Researcher: The target is a type II toxin-antitoxin system HicB family antitoxin from an unclassified Limosilactobacillus.

Target sequence: MTKVKYAALLEHKDGEYQLTFPDVLDASARGETKDDALENAKLALAITLNDMITHYESLPQARSLADLQRRYGGKEIINVEVDLDAY

Starting minibinder: DEADRRQRRAERILRTMIRILERRGASAESIEELFRVFERFPNEPDFFNVLIRLVAEALREDRRQ

Predicted starting complex, target first:
Amino acid sequence: MTKVKYAALLEHKDGEYQLTFPDVLDASARGETKDDALENAKLALAITLNDMITHYESLPQARSLADLQRRYGGKEIINVEVDLDAY
Amino acid sequence: DEADRRQRRAERILRTMIRILERRGASAESIEELFRVFERFPNEPDFFNVLIRLVAEALREDRRQ
């Protein structure tokens, strides 16, 4: 069982929700609702991390919520958990 | 060369998406659509997001069956 957590920055722009991951830069996702964007973000995260594992790269370190609030503190931050074994 | 690295990374991502779809029993039609979208790389400005939405939709349709 391989569960990982990374924080995402949530924005609502141009009629869509966008999630970006400050610690996993290639894993951004969008959706019409928060739930759709979250589902897409979990998939994007799983794909990006599986690619890193396949190439023997270390997974990115997840920064604490406190650190991210200091750096990105005008944005909504949510934790996203994904089970890499489910993919 | 940066263009070559981007192409190789895009191909790696596509293979991972196909593996996930195959493990989850997605239809051949869903996998073919993924290839069709991939043929537009690098000319699609929102390429990765388009692929993610296709994979997510394919997984949702499989769940409904």

No binding measurements enter this discussion; every structure and outcome is a prediction.

What do the binder edits Thr16→Glu, Arg19→Ala and Ile20→Pro do?

Modeller: The mutant is inferior by the score. Glu16 gives up packing on target Ile47 and, although it hydrogen-bonds to His55, brings a negative charge near Asp51. Pro20 loses target Tyr87 and may distort the first helix, while Ala19 removes only glancing contacts. Their individual costs cannot be separated.

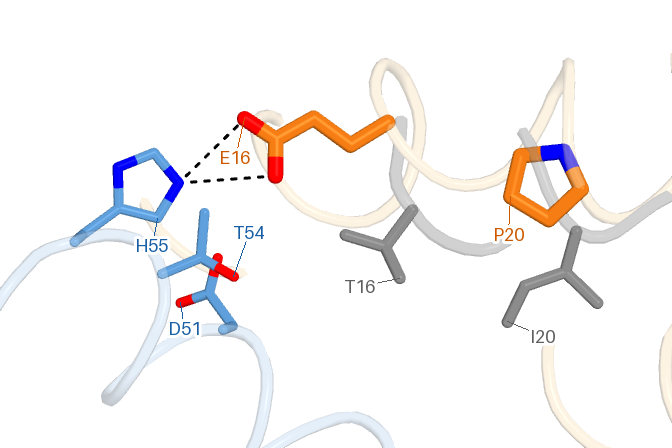
Thr16→Glu and Ile20→Pro near target Asp51, Thr54 and His55, with old side chains gray, new ones orange and target residues blue. Each close-up shows one of several predicted models, with close polar atoms joined by dashes; some don't hold up in repeat predictions, and the text doesn't count them.

Researcher: What about Thr16→Ser with Arg60→Lys?

Modeller: By the score, it is level with the baseline, still the starting design. Ser16 has no steady contact, but binder Ile20 now reaches target Ile47. In the third helix, Lys60 keeps the salt bridge to target Glu39 and adds one to Asp36.

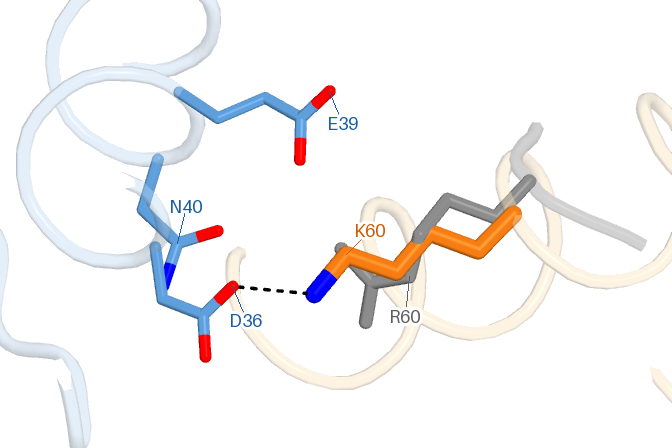
Arg60→Lys beside target Asp36, Glu39 and Asn40.

Researcher: And Thr16→Ser with Phe35→Arg and Ile52→Val?

Modeller: This mutant is superior by the score and becomes the baseline. Here Ser16 hydrogen-bonds to the backbone of target Ile47 and packs against Ile47 and Asp51. The smaller Val52 keeps target Asn40 and Leu43 but releases Ala44. Position 35, in the second helix, has no steady target contact either way. The hydrogen bond may help, though no edit is isolated.

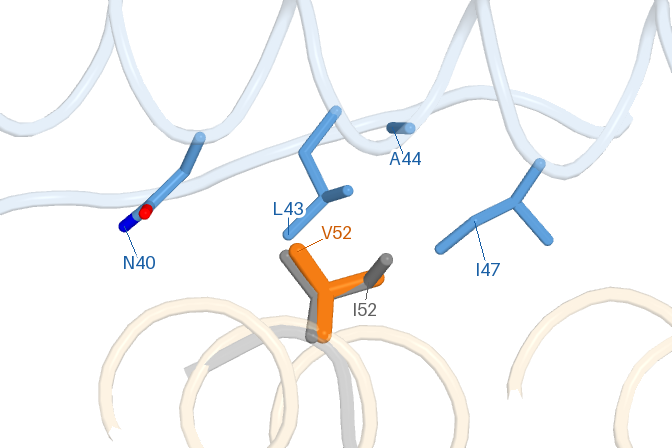
Ile52→Val among target Asn40, Leu43, Ala44 and Ile47.

Researcher: How do Ile20→Val and Asp46→Leu fare?

Modeller: They give an inferior mutant by the score. The shorter Val20 retains target Tyr87 but not Ile47. In a binder loop, uncharged Leu46 cannot replace the aspartate's salt bridge to target Arg30. Either loss could matter.

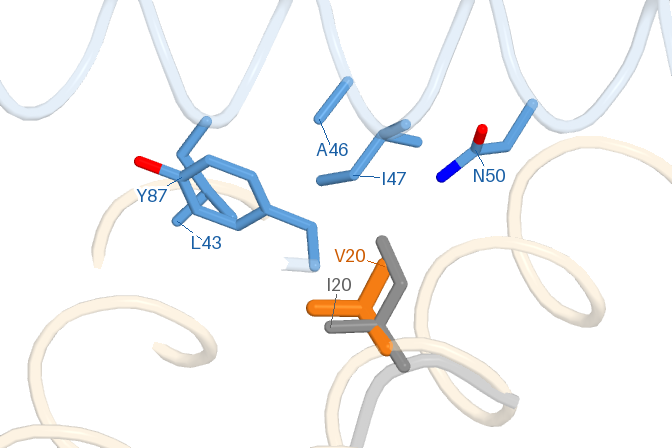
Ile20→Val with target Leu43, Ile47 and Tyr87.

Researcher: Suppose we make Ser16→Gly, Phe48→Tyr and Arg53→Tyr?

Modeller: By the score, that is inferior. Gly16 loses the serine's hydrogen bond and packing, and glycine generally destabilizes helices. In the third helix, Tyr48 hydrogen-bonds to target Thr48 and the Ala44 backbone but leaves Ala27. Position 53 only grazes target Asn40 before and after. Extra hydrogen bonds do not ensure improvement.

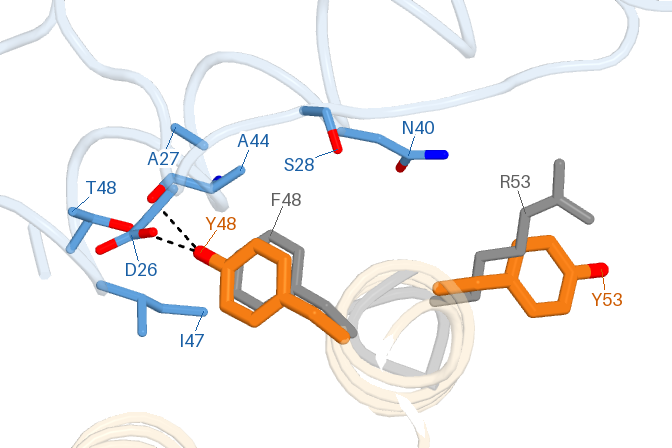
Phe48→Tyr and Arg53→Tyr near target Ala27, Asn40, Ala44 and Thr48.

Researcher: What happens with Arg9→Tyr and Ala26→Ile?

Modeller: The pair is superior by the score, so both edits join the baseline. Arg9 forms salt bridges to target Asp26 and Asp51; Tyr9 instead packs on Asp26 and hydrogen-bonds to it. Binder Ile13 also regains packing on Asp51. The ring may fit better here, but an indirect effect of binder Ile26, in a loop without steady target contact, remains possible.

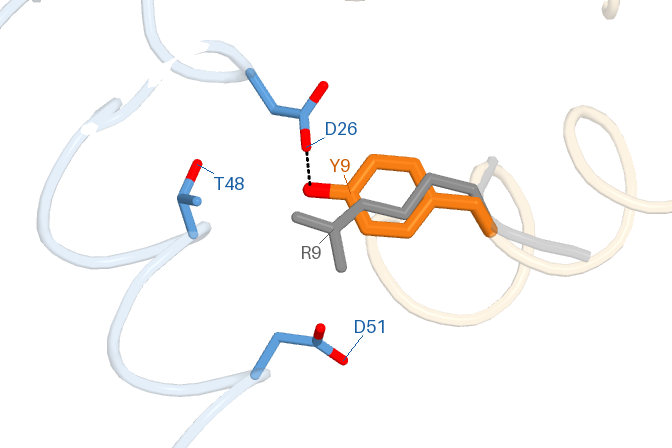
Arg9→Tyr beside target Asp26, Thr48 and Asp51.

Researcher: What if Ser16→Thr restores the original residue?

Modeller: The reversal is inferior by the score. Threonine still packs on target Ile47 but loses the hydrogen bond to its backbone, and contacts gained elsewhere do not compensate. Its extra methyl group may keep the hydroxyl from lining up.

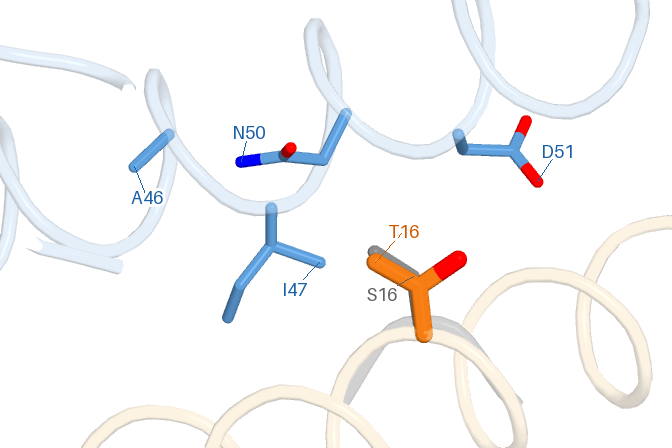
Ser16→Thr near target Ile47, Asn50 and Asp51.

Researcher: How about Met17→Leu, Arg23→Glu and Asp46→Phe?

Modeller: That mutant is far inferior by the score, with no reliable placement on the target. In the baseline, Met17 packs on target Ile47, Arg23 hydrogen-bonds to the Tyr87 backbone, and Asp46 pairs with Arg30. All three are altered, so the cause is unresolved.

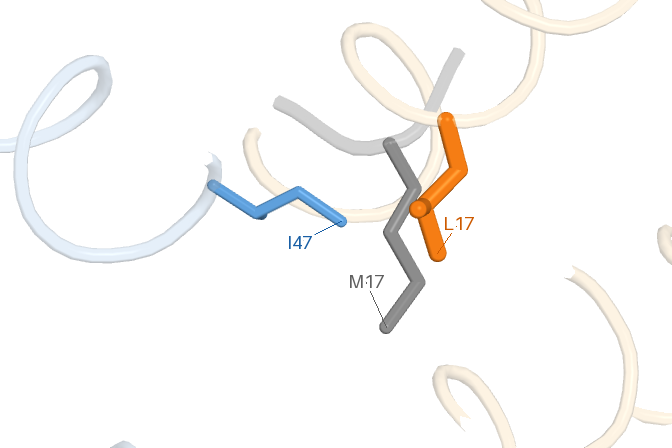
Met17→Leu beside target Ile47.

Researcher: And Arg53→Glu with Arg60→Lys?

Modeller: The score finds it comparable, and the baseline stays. Arg53 pairs with target Glu16 but lies against the like-charged Arg30; Glu53 forms a salt bridge with Arg30 instead. Lys60 swaps target Glu39 for Asp36. These exchanges bring no clear net gain.

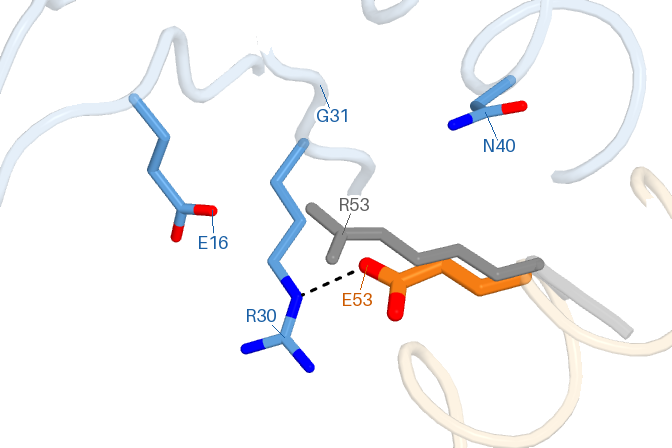
Arg53→Glu near target Glu16, Arg30 and Asn40.

Researcher: What comes of Ile20→Arg and Arg60→Glu?

Modeller: A far inferior mutant by the score. Arg20 touches target Asn50 in place of Ile47 and Tyr87, a hydrophobic patch that probably suits a charged side chain poorly. Glu60 loses the salt bridge to target Glu39. Binder Tyr9 and Ser16 also lose their baseline hydrogen bonds.

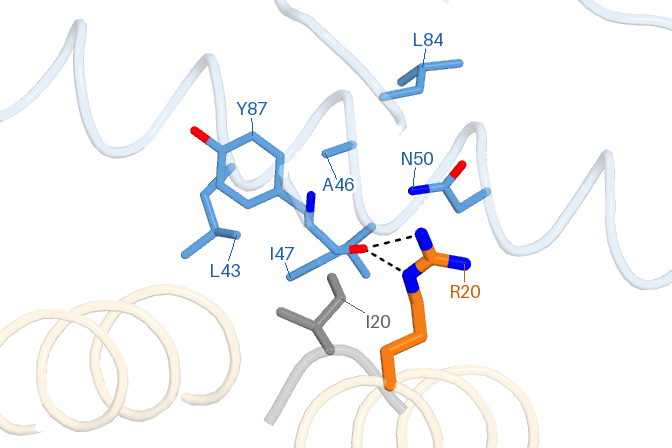
Ile20→Arg among target Ile47, Asn50 and Tyr87.

Researcher: Consider Ile20→Val, Phe48→Val and Leu59→Ala.

Modeller: By the score this is far inferior, and its docking is uncertain. In the baseline, Ile20 covers target Ile47 and Tyr87, Phe48 rests on Ala27 and Ala44, and Leu59 brushes Leu43. Shrinking all three plausibly removes too much hydrophobic packing.

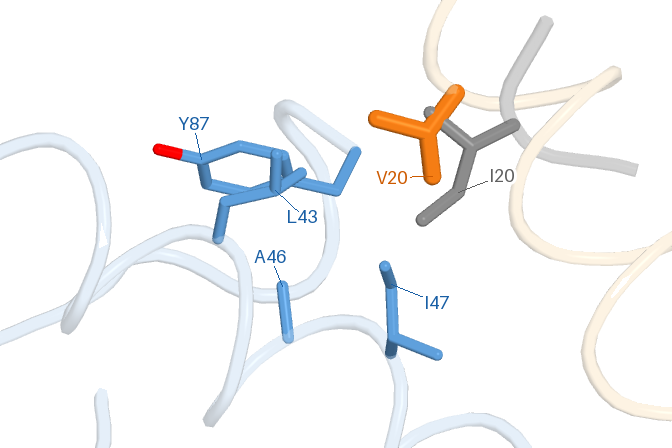
Ile20→Val near target Leu43, Ile47 and Tyr87.

Researcher: What does Phe48→Tyr do alone?

Modeller: It proves inferior by the score. The ring keeps target Ala27 and Ala44 and adds Ser28, so lost contacts do not explain the result. Accommodating a polar hydroxyl here may be costly, whether unpaired or hydrogen-bonded as in the earlier mutant.

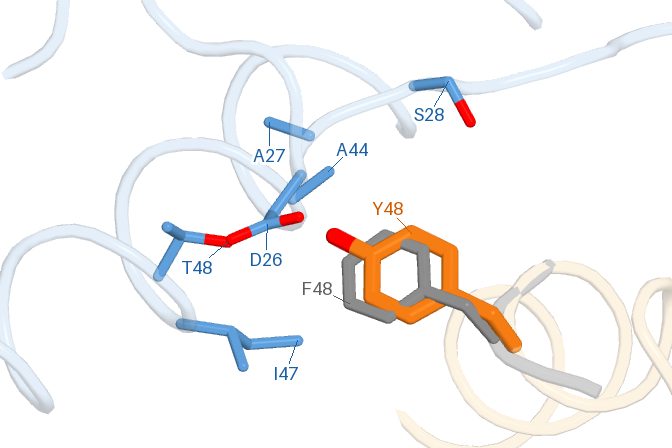
Phe48→Tyr beside target Ala27, Ser28 and Ala44.

Researcher: And Met17→Trp?

Modeller: The score marks it as far inferior. Trp17 packs on target Ile47, as methionine does, and hydrogen-bonds to its backbone. However, binder Ser16 loses both its contacts with Ile47, and Arg12 stops packing on target Asp51. The bulky ring seems to displace its neighbours.

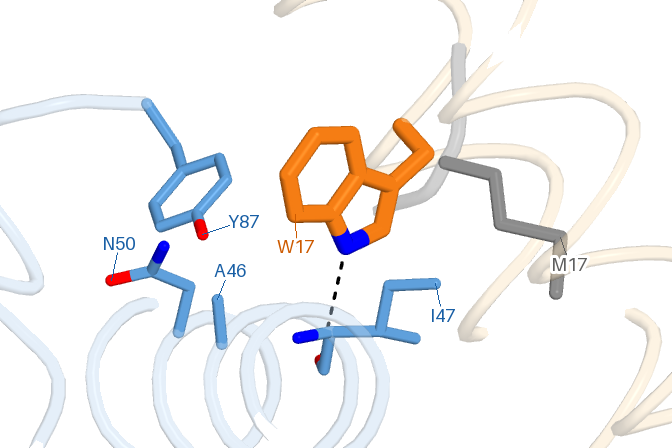
Met17→Trp near target Ile47, Asn50 and Tyr87.

Researcher: How does Arg12→Lys compare?

Modeller: It is far inferior by the score, yielding no trustworthy complex. Arg12 packs on target Asp51 and His55 and forms salt bridges to Asp51 and Glu57. Lysine keeps the charge, which suggests that arginine's reach and flat, multiply hydrogen-bonding tip matter.

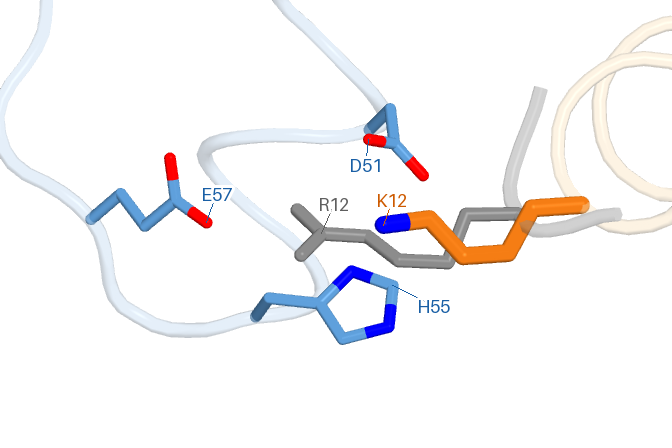
Arg12→Lys with target Asp51, His55 and Glu57.

Researcher: What about Arg12→Gln, Ser16→Lys and Arg60→Asn?

Modeller: Again the mutant is far inferior by the score, without a dependable binding position. The edits remove charges that pair with target Asp51, Glu57 and Glu39, and put a long side chain where serine meets Ile47. Given the Lys12 result, losing Arg12 might suffice.

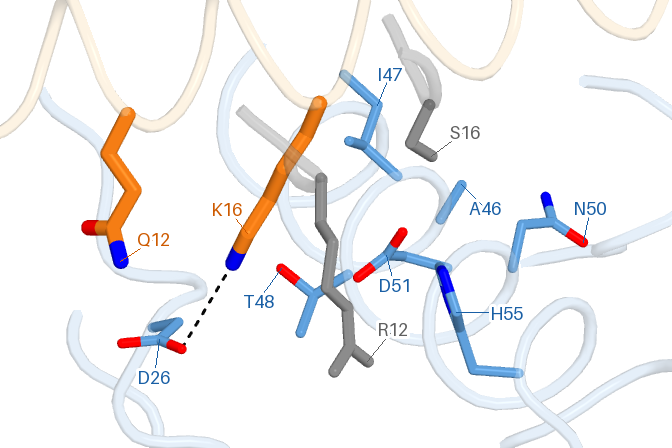
Ser16→Lys and Arg12→Gln near target Ile47, Asp51 and His55.

Researcher: What does Arg53→Asp do?

Modeller: It is superior by the score and enters the baseline. Asp53 trades the salt bridge to target Glu16 for one to Arg30, on which binder Asn49 now packs. The gain comes despite binder Arg60 losing Glu39 and Val52 losing Asn40. Replacing repulsion with attraction probably helps, yet Glu53 makes the same bridge without a gain. Aspartate's shorter length may matter, or the accompanying Lys60 may mask a benefit.

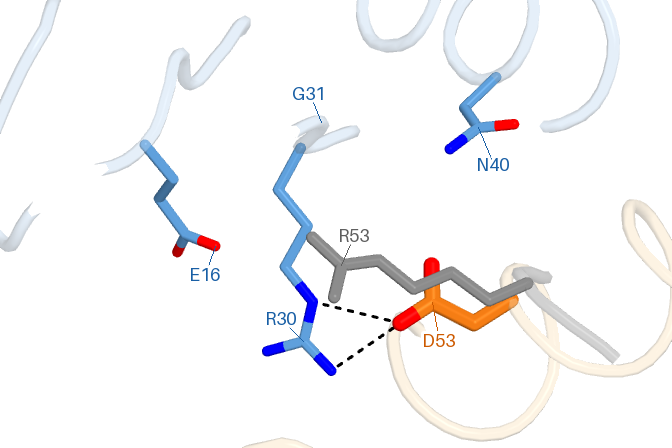
Arg53→Asp near target Glu16, Arg30 and Asn40.

Researcher: And Arg15→Asp?

Modeller: The score is essentially unchanged, so the baseline keeps Arg15. Neither residue at this first-helix position makes steady target contact, which may be why reversing the charge is tolerated.

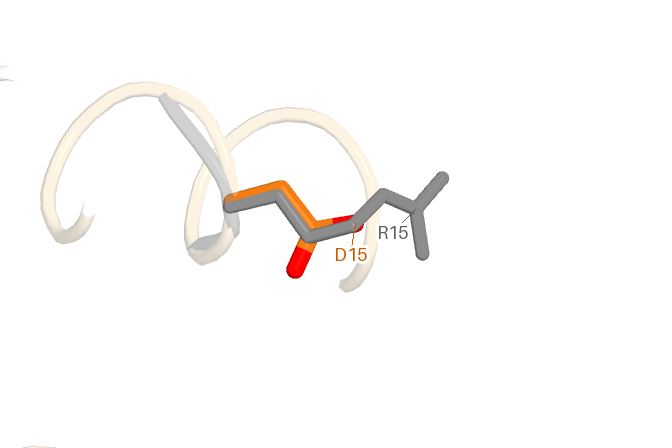
Arg15→Asp, with no target residue close enough to be drawn.

Researcher: Which design is best overall?

Modeller: The one carrying Arg9→Tyr, Thr16→Ser, Ala26→Ile, Phe35→Arg, Ile52→Val and Arg53→Asp. It is far superior to the start by the score, with a confidently predicted interface.

Final sequence: DEADRRQRYAERILRSMIRILERRGISAESIEELRRVFERFPNEPDFFNVLVDLVAEALREDRRQ

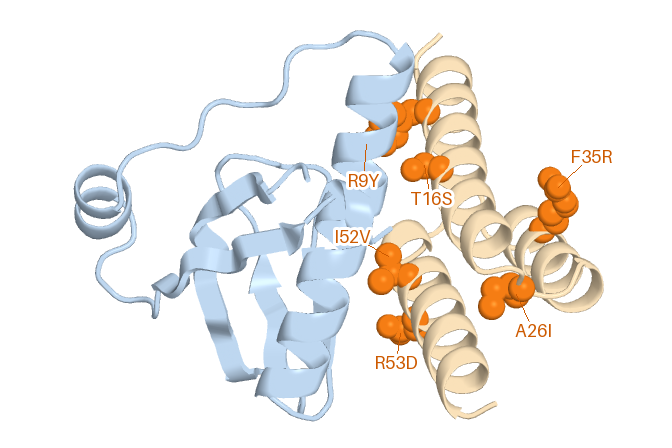
The final complex, with the target pale blue, the binder pale orange and side chains that differ from the start as orange spheres.

Researcher: What does this target want from a binder?

Modeller: The predictions favor hydrophobic cover for target Ile47, supplied by Ile13, Met17 and Ile20 on the binder's first helix, with a small Ser16 hydrogen-bonding to its backbone. They strongly favor arginine at binder position 12, facing target Asp51, His55 and Glu57. In the best model, binder Tyr9 meets target Asp26, while Arg23 and Arg24 hold the backbone of Tyr87 and Ala86.

On the third helix, they favor Phe48 against target Ala27 and Ala44, with aliphatic Val52, Val55 and Leu59 on Leu43. Binder Asp46 and Asp53 offer negative charge to target Arg30. The salt bridge from binder Arg60 appears dispensable, with Arg63 meeting target Glu39 in the final model.

They disfavor lysine at binder position 12, threonine at 16, tryptophan at 17 and tyrosine at 48. Shortening or charging Ile20 also looks unfavorable, though that evidence comes only from combined edits.